Biochemist: The target is a DUF7344 domain-containing protein from Halobacteria, possibly just one domain of it.

Target sequence: MTTETSNAESRTGTDSLPANTIFELLLDDQRRDALQYLSGKVGAVALEDLVAQVALRDGEASGTRVDAITAGFRHNHLPKLIDAAVVRYDTDAGTVERRPEAAALDPFLQLARRYEP

Starting antibody Fv, heavy (HC) and light (LC) chains each numbered sequentially: VH: EVQLQESGPSLVKPSQTLSLTCSVTGDSVTRRAWSWIRKFPGNKLEYMGYIRKSGSAYYHPSLKSRISITRDTSKNQYYLQLNSVTTEDTATYYCARGGLEYWGQGTSVTVSS VL: DIVLTQSPATLSVTPGDSVSLSCRASQSIKKFLHWYQQKSHESPRLLIKYARLLNSGIPSRFSGSGSGTDFTLSINSVETEDFGMYFCQQILTHPQTFGGGTKLEIK

Predicted starting complex, target first:
Amino acid sequence: MTTETSNAESRTGTDSLPANTIFELLLDDQRRDALQYLSGKVGAVALEDLVAQVALRDGEASGTRVDAITAGFRHNHLPKLIDAAVVRYDTDAGTVERRPEAAALDPFLQLARRYEP
Amino acid sequence: EVQLQESGPSLVKPSQTLSLTCSVTGDSVTRRAWSWIRKFPGNKLEYMGYIRKSGSAYYHPSLKSRISITRDTSKNQYYLQLNSVTTEDTATYYCARGGLEYWGQGTSVTVSS
Amino acid sequence: DIVLTQSPATLSVTPGDSVSLSCRASQSIKKFLHWYQQKSHESPRLLIKYARLLNSGIPSRFSGSGSGTDFTLSINSVETEDFGMYFCQQILTHPQTFGGGTKLEIK
Repeated sequence: MTTETSNAESRTGTDSLPANTIFELLLDDQRRDALQYLSGKVGAVALEDLVAQVALRDGEASGTRVDAITAGFRHNHLPKLIDAAVVRYDTDAGTVERRPEAAALDPFLQLARRYEP
Repeated sequence: EVQLQESGPSLVKPSQTLSLTCSVTGDSVTRRAWSWIRKFPGNKLEYMGYIRKSGSAYYHPSLKSRISITRDTSKNQYYLQLNSVTTEDTATYYCARGGLEYWGQGTSVTVSS
Repeated sequence: DIVLTQSPATLSVTPGDSVSLSCRASQSIKKFLHWYQQKSHESPRLLIKYARLLNSGIPSRFSGSGSGTDFTLSINSVETEDFGMYFCQQILTHPQTFGGGTKLEIK
């Protein structure tokens, strides 16, 4: 299966994401933290810097924990975010950039913060 | 805005248990790790330990026999217990989010007869 | 335990001076070092993350550099609000440890 079908069907000048995709992406705390960090950045950021920030917010920011979070991003979180076309990853530069389509997530990210007492 | 506030006694007698509460607003005690740090007279900082998202805790080895860090998810609070205190436990105690990017105001605790 | 040695212990300057504060680790901690400022009667404030990343809301006159064992916090053109204590912290491994601090004071 490819992501091509959902992207092609969604192209109308102002794209939106299916609700189930939004909820899947936002289910994980680290993906939410990463998306929030990226929303405050202009342009691409190094994956290393993104993971460092996620580790800091997670609170277990030791070197061993950072390595584990990096592996989780490379093998799980980045593939999910790329497949949903909300980020772009440049393998040569090692950088992540938020795509315009990620704006559809912003209301849900704001709402998720309200339910964190 | 993430905010933390310590509360508890300012004076504790030697051999008693020091119990402190951290009240958290703007974030969840179950979604991050949360830390306790203390600052001794003379500006020496010690990272005492933290409670993980899972609810398990890490403790500084020198404190492991007498420290406990716990939480109450319904109150969005987490706690420090330090048993068998001595005058050497006199310090300002801080709660902080685990990455130490948000700190409470600190609470001064004196251990004295 | 990884020992962090900060120098100098006290640094007396006039506003407008540029300064560098040193933190040396007893073994390599790669980039896993944070810098904090603490003014009298206040909580520590995170300045620099992972040796070089400026924390949100911190003025650009602050910068960090170094890796391995030798780290530097630089303040370009010190302002009156910058006087206080500065601490480094290693976060590579447990137990996480802090340096003894550098006091930045008005000359």

Structural biologist: All the structures and binding outcomes here are computed, not measured.

Biochemist: If we make LC I91V in CDR-L3, does binding suffer?

Structural biologist: No, it is predicted to improve. Ile91 rests against target Ala61, whereas valine only grazes Ala61, Ser62 and Gly63. HC Arg52 also loses its salt bridge to target Glu60, so the contacts don't explain the gain. This mutant becomes the parent.

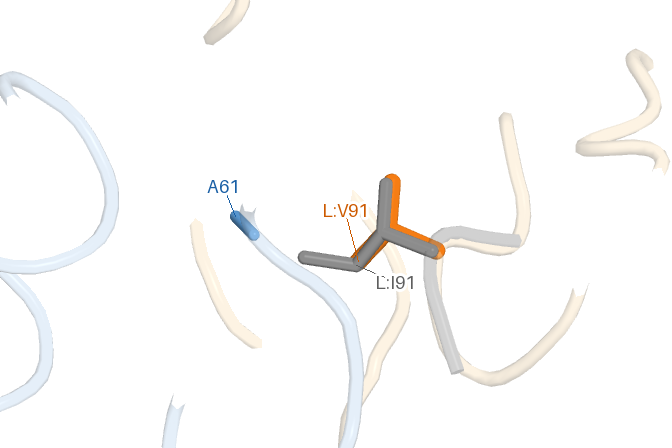
LC I91V beside target Ala61, with the old side chain gray, the new one orange and target residues blue. Here and below, any dashes link polar atoms that lie close in one sampled model; the description keeps to bonds found in a majority of the models.

Biochemist: How does binding shift with LC V91T?

Structural biologist: It likely weakens. Threonine adds hydrogen bonds to the backbone of target Ala61 and Gly63, but HC Arg31 loses its salt bridge to target Asp29. Since threonine is about valine's size, I suspect polarity is the problem. Val91 stays.

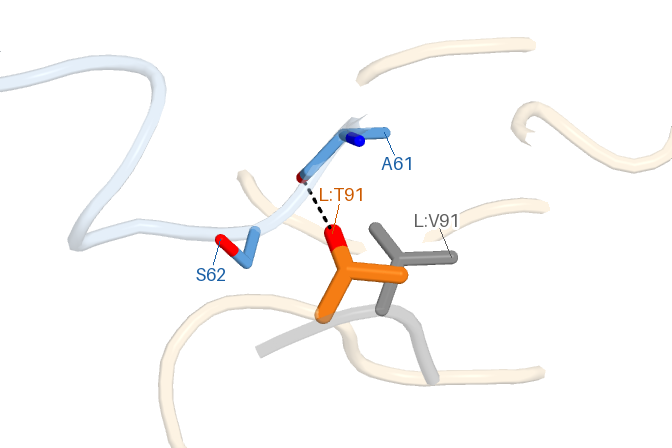
LC V91T with target Ala61 and Ser62.

Biochemist: Should I worry about HC G99K in CDR-H3?

Structural biologist: Yes, predicted binding is far worse. Gly99 lightly brushes target Leu56 and Gly59, and the mutant has no reliable docked arrangement. There may be no room for a long side chain.

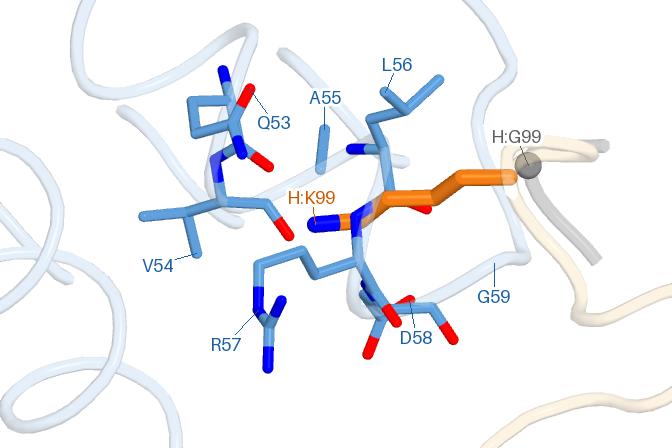
HC G99K overlaid on the parent's pose, with target residues Gln53 through Gly59.

Biochemist: Next door, does HC G98T help or hurt?

Structural biologist: It hurts badly in the prediction. Gly98 just reaches target Gly59, and with threonine the antibody cannot be placed confidently. The loop may need glycine's compactness or backbone freedom.

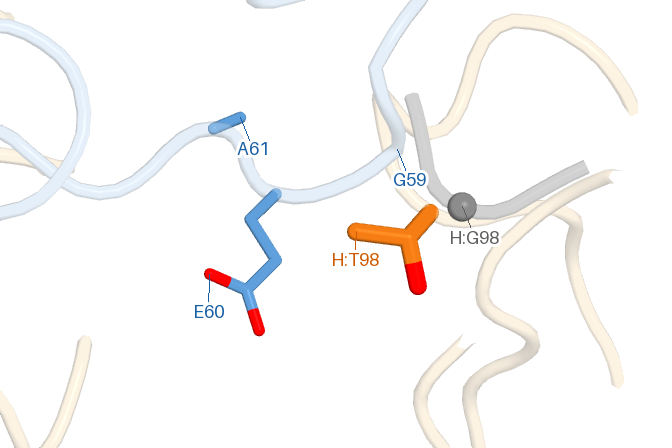
HC G98T with target Gly59, Glu60 and Ala61.

Biochemist: Would binding suffer with HC G98E?

Structural biologist: Yes, it is expected to suffer greatly, again without a dependable binding mode. Charge repulsion could contribute, but neutral threonine fares poorly too, so losing glycine is the simpler explanation.

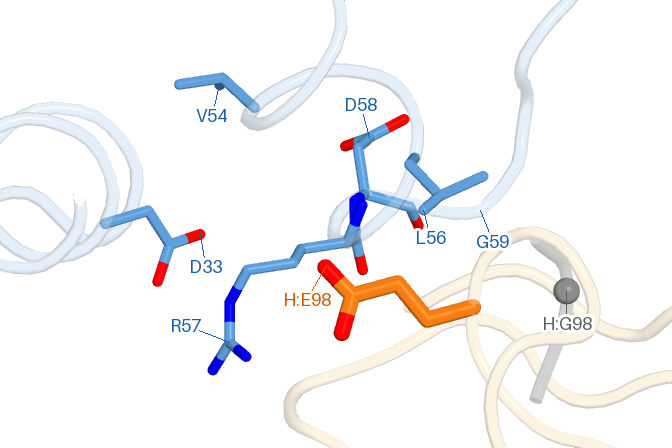
HC G98E overlaid on the parent's pose, with target Asp33, Val54 and Leu56 through Gly59.

Biochemist: What does HC K53N in CDR-H2 do to binding?

Structural biologist: It is predicted to weaken sharply. Lys53 forms a salt bridge with target Asp58, despite lying near target Arg65. Shorter, neutral asparagine makes no lasting contact, and HC Ala33 loses its backbone hydrogen bond to Asp58. Reach and positive charge probably both matter.

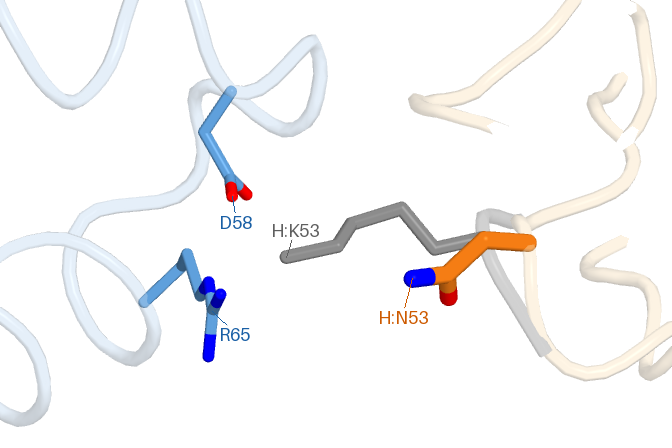
HC K53N with target Asp58 and Arg65.

Biochemist: Is LC Y50F in CDR-L2 cause for concern?

Structural biologist: Yes, modelled binding worsens. Phenylalanine keeps tyrosine's contact with target Ala52 and adds Leu56, but LC Leu46 loses Leu56 and the bridge from HC Arg31 to target Asp29 disappears. The hydroxyl seems useful, though it has no steady hydrogen bond to the target in the parent.

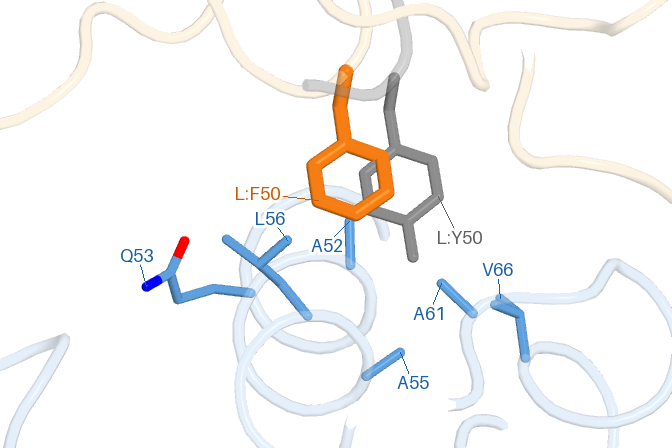
LC Y50F with target Ala52, Gln53, Ala55, Leu56, Ala61 and Val66.

Biochemist: Is HC S28Y in CDR-H1 a help or a hindrance?

Structural biologist: A hindrance, by prediction. Serine sits against target Pro117, while tyrosine only skims Tyr115, Glu116 and Pro117. The ring apparently finds nowhere to settle.

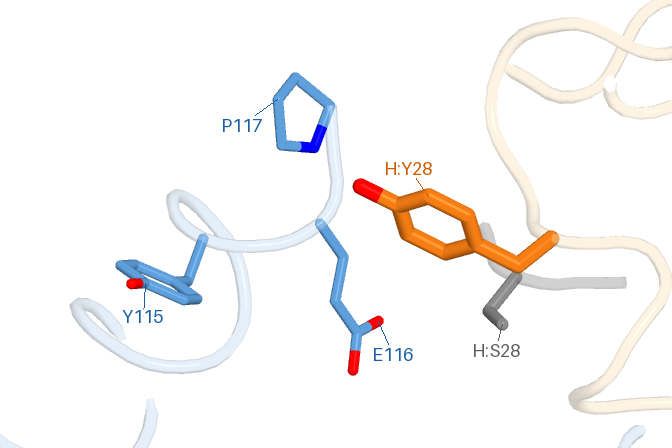
HC S28Y with target Tyr115, Glu116 and Pro117.

Biochemist: If we make LC V91A, does binding suffer?

Structural biologist: No, it should hold about steady. Alanine grazes target Ala61, Ser62 and Gly63 just as valine does. With isoleucine and threonine both behind valine, this position seems to prefer something small and nonpolar. The parent keeps valine.

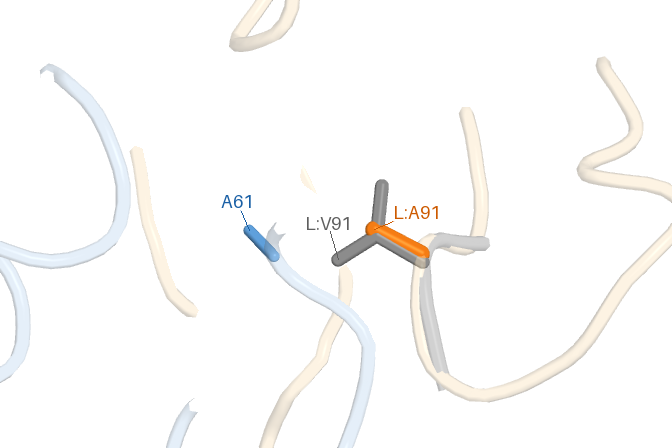
LC V91A with target Ala61.

Biochemist: How does binding respond to HC R32Y in CDR-H1?

Structural biologist: It likely weakens a great deal. Tyrosine keeps arginine's contact with target Arg57 and removes the like-charge pairing, but cannot form the salt bridge to target Asp33. HC Arg31 loses target Asp29 too. Those attractions appear to outweigh the repulsion.

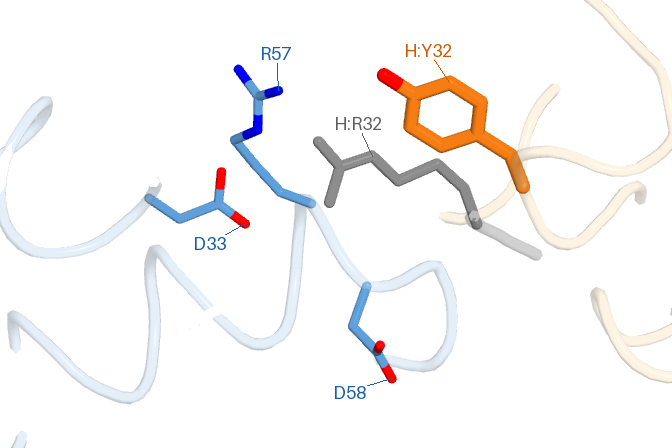
HC R32Y with target Asp33, Arg57 and Asp58.

Biochemist: Might HC Y50H in CDR-H2 wreck binding?

Structural biologist: Yes, it is predicted to be much worse. Both rings lie against target Glu60, so the local contacts explain little. In CDR-H1, HC Ser28 loses target Pro117 and HC Arg31 loses target Asp29, so the larger ring may help seat the heavy chain.

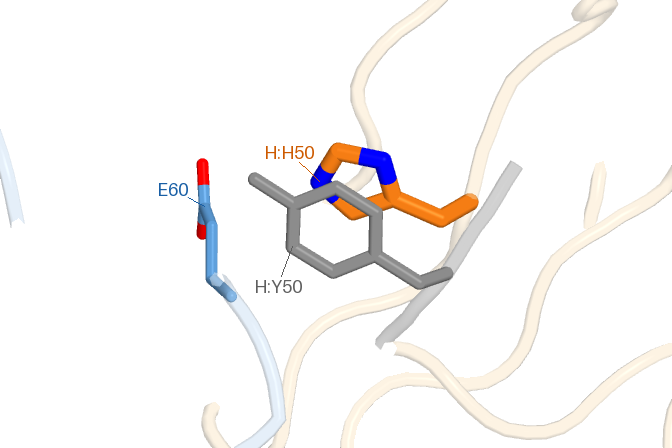
HC Y50H with target Glu60.

Biochemist: Does the substitution HC R31N in CDR-H1 help or hurt?

Structural biologist: It hurts predicted binding severely. Arg31 bridges to target Asp29, though close to target Arg32, while asparagine merely brushes target Pro117. HC Arg32 also loses target Asp33, and HC Ala33 its hydrogen bond to target Asp58. Arg31 may brace this whole stretch.

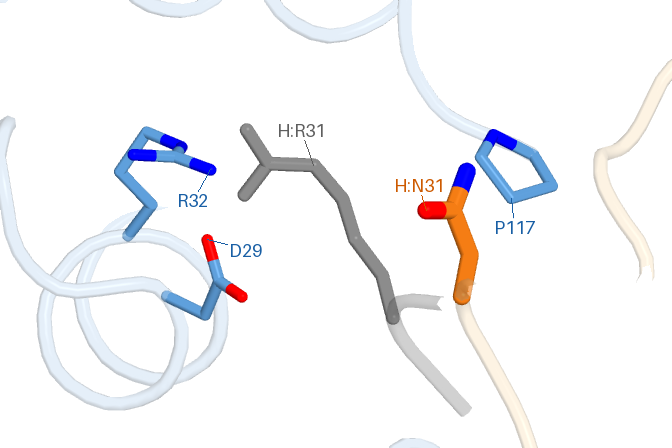
HC R31N with target Asp29, Arg32 and Pro117.

Biochemist: Would LC Y50N cost us binding?

Structural biologist: Yes, heavily, according to the prediction. The ring that covers target Ala52 is gone, and no credible complex emerges. Phenylalanine costs less, suggesting that the ring matters most and the hydroxyl adds to it.

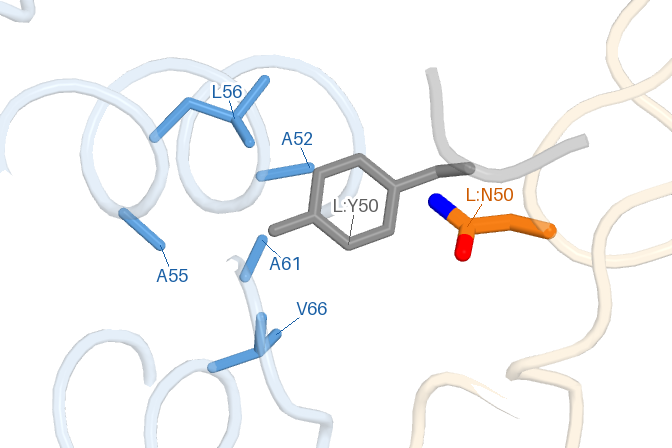
LC Y50N with target Ala52, Ala55, Leu56, Ala61 and Val66.

Biochemist: Which way does binding move with LC H34F in CDR-L1?

Structural biologist: It probably weakens. Both side chains contact target Leu56, but with phenylalanine LC Leu46 loses that residue, and HC Arg32 loses its bridge to target Asp33. The larger ring may disturb the fit around the leucine.

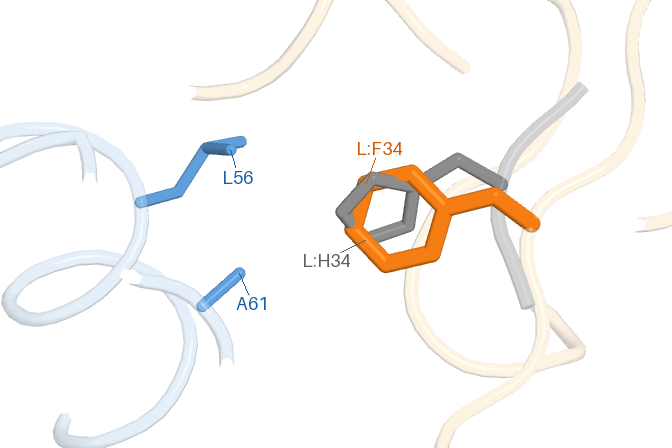
LC H34F with target Leu56 and Ala61.

Biochemist: Should HC D27W in CDR-H1 worry me?

Structural biologist: No, it is expected to enhance binding. Aspartate's backbone hydrogen bond to target Pro117 gives way to tryptophan lying against target Arg57, Glu116 and Pro117. HC Val2 gains Pro117, and HC Arg32 gains a salt bridge to target Asp29. Broader packing and one less negative charge near an acidic surface plausibly both help. This becomes the parent.

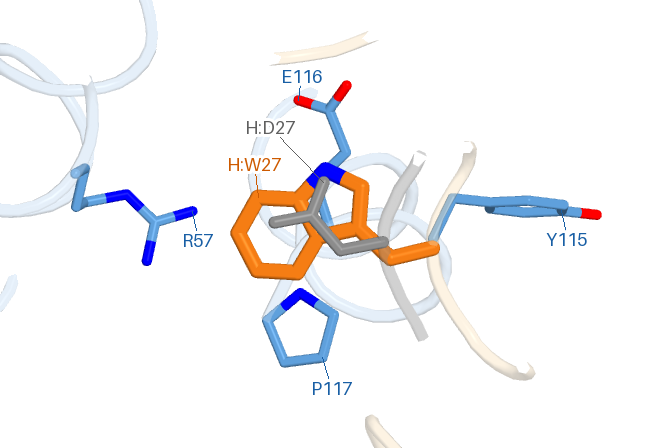
HC D27W with target Arg57, Tyr115, Glu116 and Pro117.

Biochemist: Does HC Y102R in CDR-H3 help or hurt?

Structural biologist: It hurts, in the model. Tyrosine only grazes target Pro117, yet arginine holds no consistent contact, and HC Val2 and Trp27 both lose Pro117. Tyr102 may support those residues, so it stays.

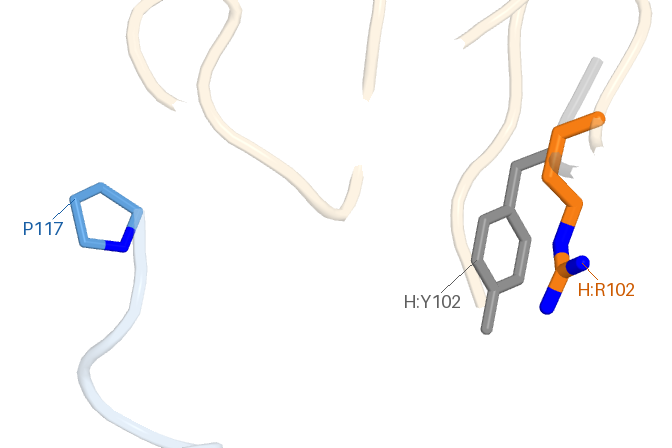
HC Y102R with target Pro117.

Biochemist: Which design is best overall?

Structural biologist: The one combining LC I91V and HC D27W. It is predicted to bind far better than the start, with moderate confidence in the interface.

Final sequence: VH: EVQLQESGPSLVKPSQTLSLTCSVTGWSVTRRAWSWIRKFPGNKLEYMGYIRKSGSAYYHPSLKSRISITRDTSKNQYYLQLNSVTTEDTATYYCARGGLEYWGQGTSVTVSS VL: DIVLTQSPATLSVTPGDSVSLSCRASQSIKKFLHWYQQKSHESPRLLIKYARLLNSGIPSRFSGSGSGTDFTLSINSVETEDFGMYFCQQVLTHPQTFGGGTKLEIK

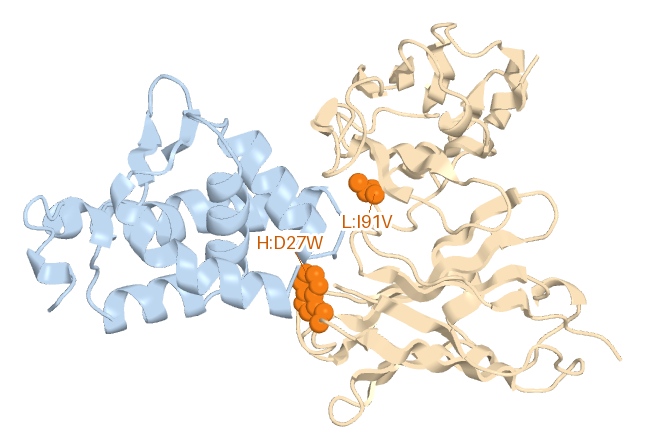
The whole final complex, with the target pale blue, the binder pale orange and side chains that differ from the start as orange spheres.

Biochemist: So what does this target want from a binder?

Structural biologist: The predictions favor long, positive side chains at HC 31, 32 and 53, facing the acidic patch of target Asp29, Asp33, Asp58 and Glu116. In the final design all three bridge to Asp29. They also favor tryptophan at HC 27 by the target's C-terminal Pro117, with HC Ser28 and Tyr102 retained, and tyrosine at HC 50 against target Glu60.

On the light chain, they favor Tyr50 over target Ala52, His34 against target Leu56, and valine or alanine at LC 91 beside target Ala61. They disfavor replacing HC Gly98 or Gly99, neutralizing those basic residues, swapping out either Tyr50, and putting polar threonine at LC 91, even though it adds hydrogen bonds.